User: The target is ketimine reductase mu-crystallin from hard ticks (Ixodidae): MLPYPYLSADVVRRCLQSNIRELVRTLEEGLRRFSLGPQGGIVQPVRNTIALQNQNGLLLSMSAHSIDDGILTTKVVTYLPGNKPPLPTIQGNLLLFDAHTGSLKCMMDAVEMTAYRTAAASAVATKYLATENPKILAVFGSGTQAKSHIVVLSTMFDFQDIRIWNHREESALSLVGELMTSHEIRTRFVATAAEAARDADVIVTATSSPKPVLQADWLKEGAHVNAVGAPRLDWQELSSDLMLKSVVYVDSVEGAMSESGDIVQSGARIYAEIGEVVLGTKENRRNETTVFKSLGMAIEDALAAELVYRHAVTERK

The starting design is a 64-residue minibinder: MERFAFLGLDPDDDTEDARKLRALLQGAATLQEKGNLTDEEERALRRIFARFGITQAEIDRIFE

Folding the sequences together gives this model.
Amino acid sequence: MLPYPYLSADVVRRCLQSNIRELVRTLEEGLRRFSLGPQGGIVQPVRNTIALQNQNGLLLSMSAHSIDDGILTTKVVTYLPGNKPPLPTIQGNLLLFDAHTGSLKCMMDAVEMTAYRTAAASAVATKYLATENPKILAVFGSGTQAKSHIVVLSTMFDFQDIRIWNHREESALSLVGELMTSHEIRTRFVATAAEAARDADVIVTATSSPKPVLQADWLKEGAHVNAVGAPRLDWQELSSDLMLKSVVYVDSVEGAMSESGDIVQSGARIYAEIGEVVLGTKENRRNETTVFKSLGMAIEDALAAELVYRHAVTERK
Amino acid sequence: MERFAFLGLDPDDDTEDARKLRALLQGAATLQEKGNLTDEEERALRRIFARFGITQAEIDRIFE
């Protein structure tokens, strides 16, 4: 085995940005396989978390084996909220192994990859659950996940009106400018959350709010929500009324029950995993208000990492 | 959380694990009260509670 390469955040980001359609197709198949259960050939233990009490932070690890593909990964993320610029509060790296030998094939930055594979999972959900040819996208939040969702969803769908709301107006305006300058994606700032959600076909909530930012009576019938925030049991991003009135889909039932405050606090019924819709064993129910609650899975990381490795290493030797 | 007093949990325990467990117990109760707890969700919660070291007998009581 040759010495392993390290792929920087810029390399990872550019690979994923140039291959968004392939990433979405790959995740669609991965989500389908996950919901097949054992026959899907995925081994994905429960994520492991170490509390860093002195720093009020954590270390998180997520591992997956895609058996038939021979993909074996672990992603390690740190969260240290006390970090000051230039140190980011979130850092992450992924190890990609040869599943037959155990040799390390590659190490790569995982921050952009996590953002893009999360957005790709939302794109799968949008493909199946939103009205056909959605025109209006509303995005709540202005961070890394908000940006990745706009880039991925605007590649996959022909949105005519892309709205950004954030509780801090300046952050939303900054993202509007960045998307035009760096991606040639036209978006607009909207002053209130209710105005952002009005008549939207697709909504993304990707905030760090511990309390709801989206209310049931703001949504039109048949709206689709990709709920990305509130990854803690004591946080809610969507109101309980919205969750209870919606058809709720998840990436995994166990992940959602163990980590989603939107589900656990509201008591909303989970209708299906999105992979069951891809399988055709559960309905897409497009005409109802739908929520895809995304907690993230290690198989999504594994598939994204293999895609990056293939394009950045094996195809560019 | 008087419903779950049989577990003997310290209500003043403010560790991350203790907060998670209390949130899960409240969530299980809410899902049961609303009639929204599916068999698959119950199986998932049973596995989750077992990882906290809750005995099978105690888990059975949570869902009765």

Where do they meet?

Advisor: The binder's first helix lies against target L233, L244 and G267, and the following loop reaches target R269. Its second helix covers the helical target residues V253, E254, M257 and S258, along with the loop residues V46 and I270. All structures and binding outcomes here are computed predictions, and none has been measured.

User: What does E to A at position 40 do?

Advisor: Binder E40, in the second helix, rests against target V253 and lies near target E273, another negative charge. The variant is predicted to bind far better and becomes the current lead. A40 only grazes V253, while binder T38 gains contact with target R269. Relief of charge repulsion is the likely benefit.

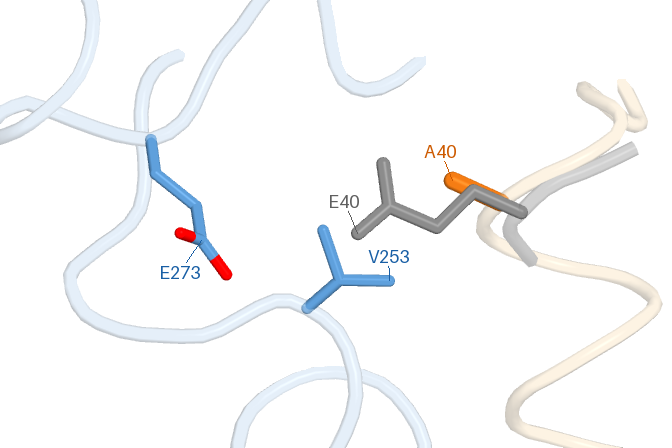
E to A at position 40, with the old side chain gray, the new one orange, and target V253 and E273 blue. In every panel, a dashed line is a polar contact in that particular model; the description keeps to bonds found in a majority of the models.

User: And G to M at position 27?

Advisor: Binder G27, in the first helix, just brushes target V264. The modelled interface deteriorates sharply, so glycine stays. The variant cannot be placed reliably on the target, which may mean there is no room for a long side chain here.

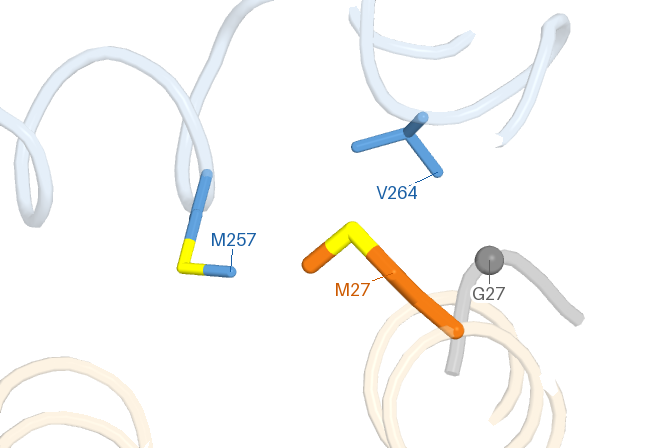
G to M at position 27, beside target M257 and V264.

User: What about L to M at position 31?

Advisor: Binder L31, a turn further along, sits against target G267. Predicted binding is about the same, and leucine is retained. M31 additionally reaches target M257 and I263, but binder K20 loses a hydrogen bond to target S258, and binder K34 loses contact with G267. The gains and losses may cancel.

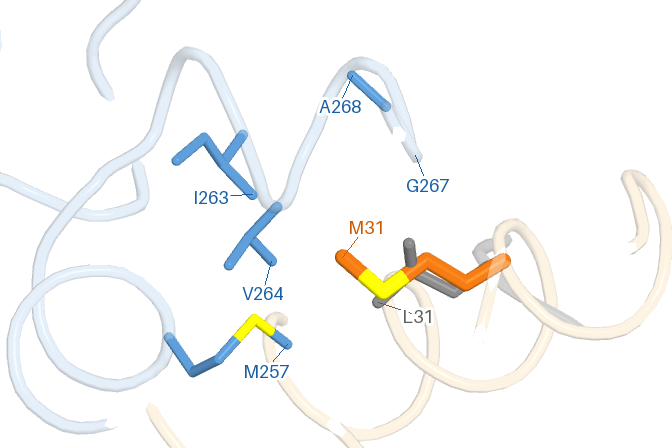
L to M at position 31, among target M257, I263, V264, G267 and A268.

User: How does A to R at position 44 fare?

Advisor: Binder A44, in the second helix, nestles among target V253, E254 and M257. Arginine is expected to reduce affinity greatly and is not kept. No dependable binding arrangement emerges, probably because a space that fits a methyl group cannot take a long, charged side chain.

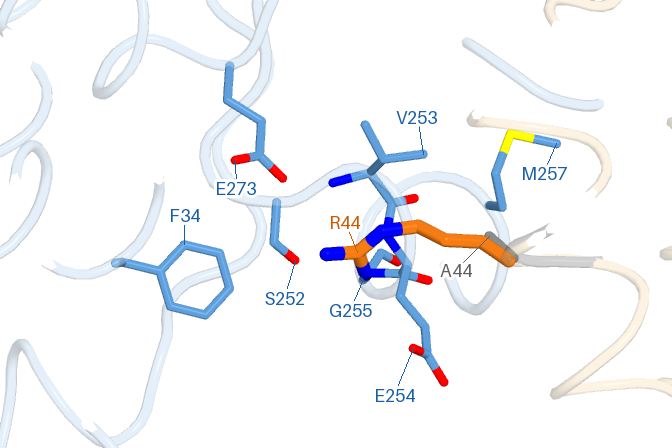
A to R at position 44, overlaid on the earlier design's pose near target V253, E254 and M257.

User: What happens with R to Y at position 19?

Advisor: In the current lead, R19 of the first helix has no consistent target contact. Predicted affinity is essentially unchanged, so arginine remains. Y19 lies against target D234 and hydrogen-bonds to it, and binder E16 forms a salt bridge with target R232. Losing the hydrogen bond from binder K20 to target S258 may offset these additions.

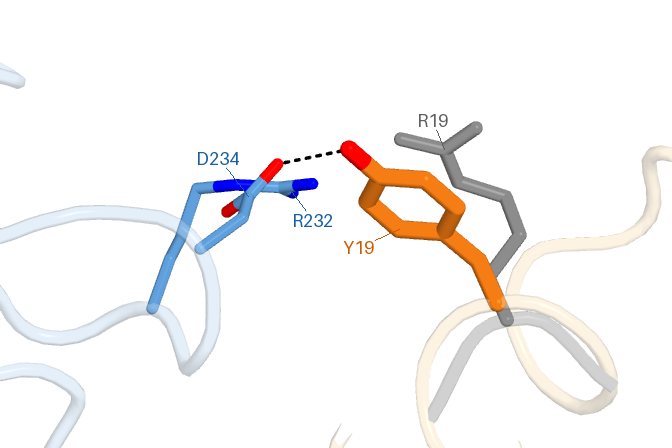
R to Y at position 19, with target R232 and D234.

User: And T to Q at position 30?

Advisor: Binder T30, in the first helix, skims target V264, Q265, S266 and G267. This variant is predicted to bind far more weakly, and threonine stays. Q30 forms a hydrogen bond to the backbone of Q265, so the contacts do not explain the drop. The longer side chain may fit this surface poorly.

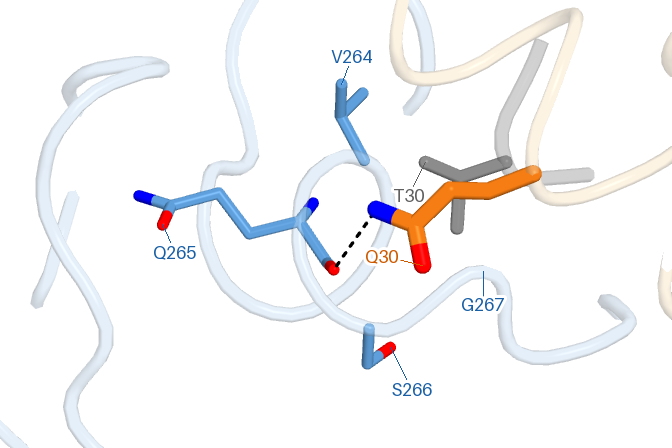
T to Q at position 30, alongside target V264 through G267.

User: What does L to V at position 31 give?

Advisor: Binder L31 leans on target G267. With valine the design is predicted to bind worse, so leucine is kept. V31 still meets G267, leaving no obvious explanation in the contacts. Since methionine is tolerated, valine's shorter reach or lower preference for helices could be responsible.

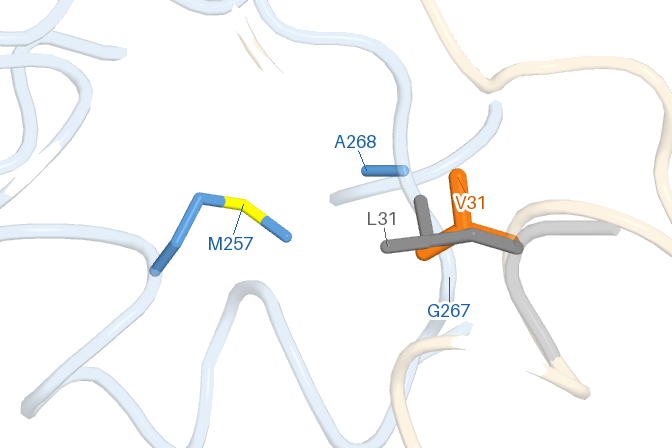
L to V at position 31, near target M257, G267 and A268.

User: How about K to V at position 34?

Advisor: Binder K34, at the end of the first helix, lies against target L244 and G267. The substitution is expected to reduce affinity and is set aside. V34 loses L244 and makes only faint contact with G267, suggesting that lysine's long hydrocarbon stem spans a gap that valine cannot.

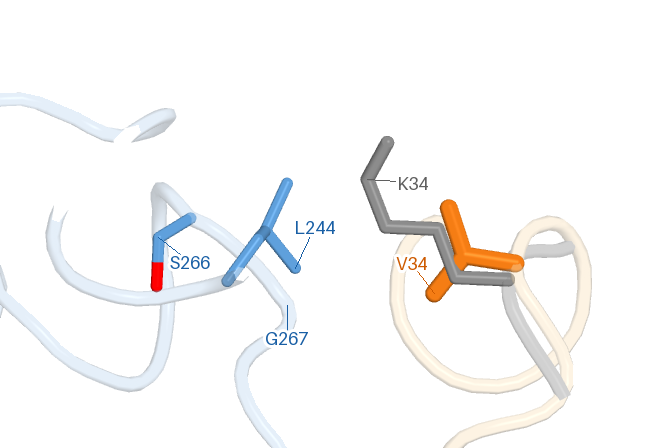
K to V at position 34, with target L244, S266 and G267.

User: And A to I at position 23?

Advisor: Binder A23, in the first helix, contacts target L233. The modelled interface improves, and the current lead now carries I23 with A40. Isoleucine reaches both L233 and target D234. Fuller coverage of that loop apparently outweighs the contacts lost between binder K20, K34 and I48 and target S258, G267 and E254, respectively.

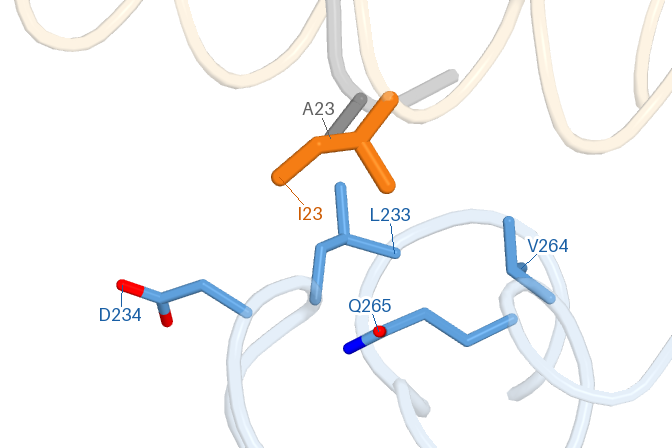
A to I at position 23, among target L233, D234, V264 and Q265.

User: What follows from K to V at position 20?

Advisor: Binder K20, a turn earlier, also rests on target L233. Much weaker binding is predicted, so lysine stays. V20 hardly reaches L233, although binder N36 gains a hydrogen bond to target R269. The short, branched side chain probably leaves L233 poorly covered.

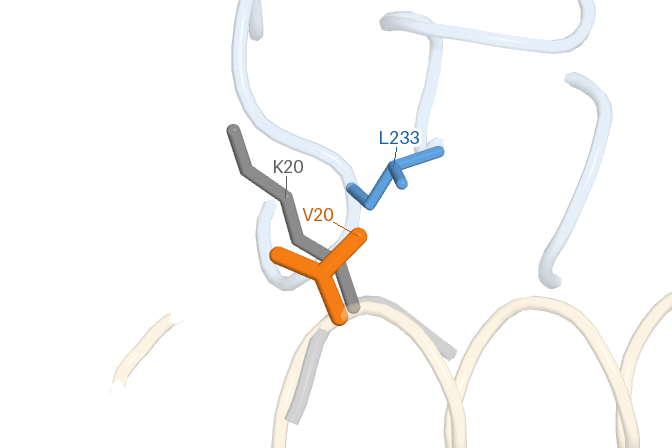
K to V at position 20, beside target L233.

User: What about I to Y at position 48?

Advisor: Binder I48, in the second helix, sits on target M257 and S258. Tyrosine is predicted to make binding far worse, and isoleucine is retained. The variant has no trustworthy placement from which to read contacts, but the bulky ring plausibly crowds the target helix.

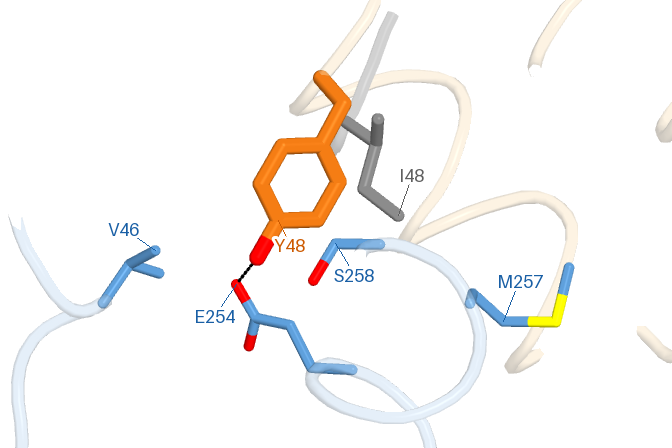
I to Y at position 48, with target V46, E254, M257 and S258.

User: How does E to F at position 41 compare?

Advisor: Binder E41, in the second helix, touches target M257 and I270 and hydrogen-bonds to the I270 backbone. The modelled interface deteriorates greatly, leaving the current lead as it is. F41 meets target R269 and I270 but gives up M257 and the hydrogen bond. Binder I48 regains target E254, while binder T38 and A44 lose target R269 and V253, respectively. A likely cost is that the ring offers the target backbone no polar partner.

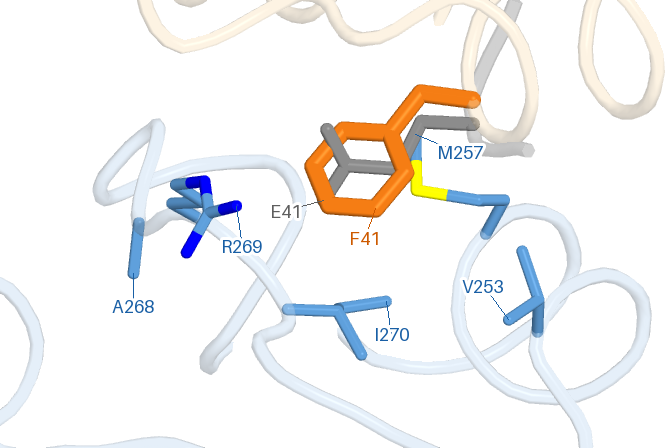
E to F at position 41, among target V253, M257, A268, R269 and I270.

User: And K to M at position 20?

Advisor: Binder K20 lies against target L233. Predicted affinity holds about level, and the substitution is not carried forward. M20 contacts L233 and target D234, and binder E16 forms a salt bridge with target R232, while binder T38 loses target R269. Taken with the valine variant, this suggests that length matters more here than positive charge.

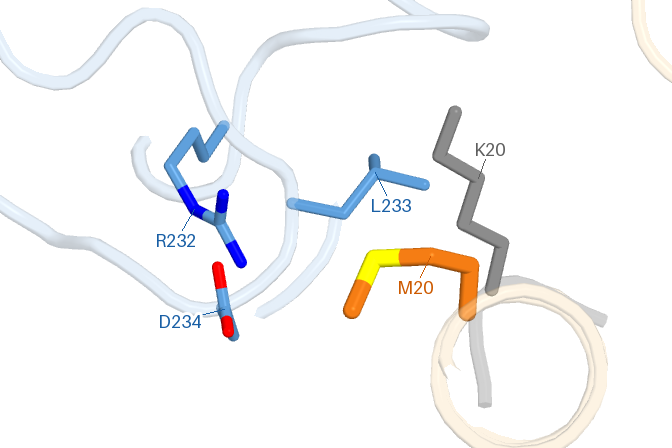
K to M at position 20, near target R232, L233 and D234.

User: What does E to Q at position 41 do?

Advisor: Binder E41 contacts target M257 and I270, with a hydrogen bond to the I270 backbone. The variant is predicted to bind more tightly and becomes the current lead. Q41 keeps those interactions, touches target R269 and adds a hydrogen bond to the backbone of target A268. An amide can both donate and accept hydrogen bonds, which probably suits this loop better than charged glutamate, which only accepts, or phenylalanine, which does neither.

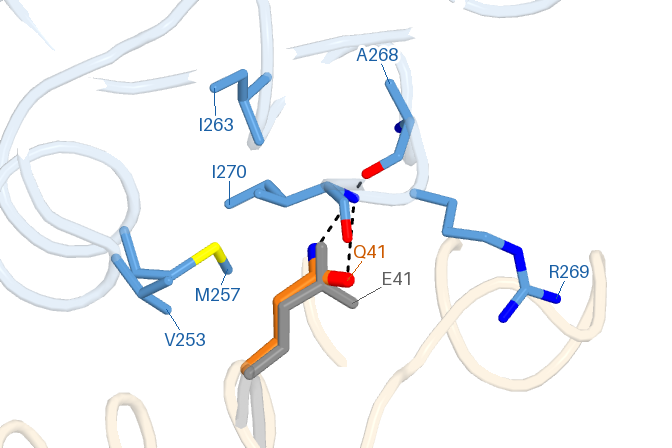
E to Q at position 41, among target M257, I263, A268, R269 and I270.

User: Which design ranks highest overall?

Advisor: It combines A to I at position 23, E to A at position 40 and E to Q at position 41. It is predicted to bind far better than the starting design, and its interface is modelled with confidence. Its sequence is: MERFAFLGLDPDDDTEDARKLRILLQGAATLQEKGNLTDAQERALRRIFARFGITQAEIDRIFE

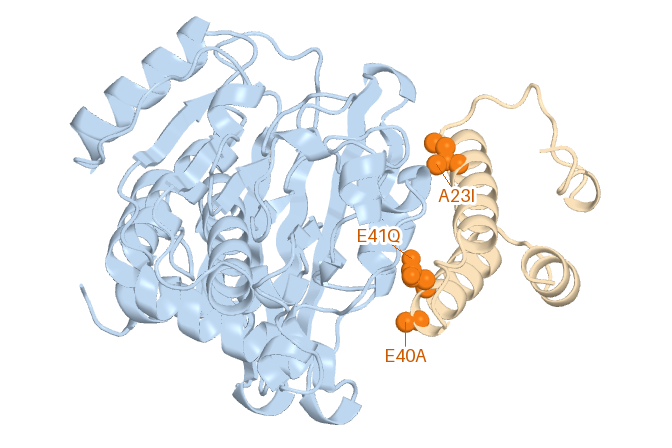
The whole final complex, with the target pale blue, the binder pale orange and the side chains that differ from the start as orange spheres.

User: What does this target want from a binder?

Advisor: On the binder's second helix, the predictions favor a small, uncharged residue at 40, near target V253 and E273, and an amide at 41 to pair with the backbone of target A268 and I270. Alanine at 44 and isoleucine at 48 suit the surface around target M257. Binder L45 also touches M257, and binder R47 forms a salt bridge with target E254, though no variant tests either.

On the first helix, they favor covering target L233 with isoleucine at 23 and a long side chain, lysine or methionine, at 20. Leucine or methionine fits at 31 against target G267, and lysine at 34 reaches target L244.

They disfavor negative charge at 40, valine at 20, 31 or 34, and the bulkier replacements tried: methionine at 27, glutamine at 30, phenylalanine at 41, arginine at 44 and tyrosine at 48.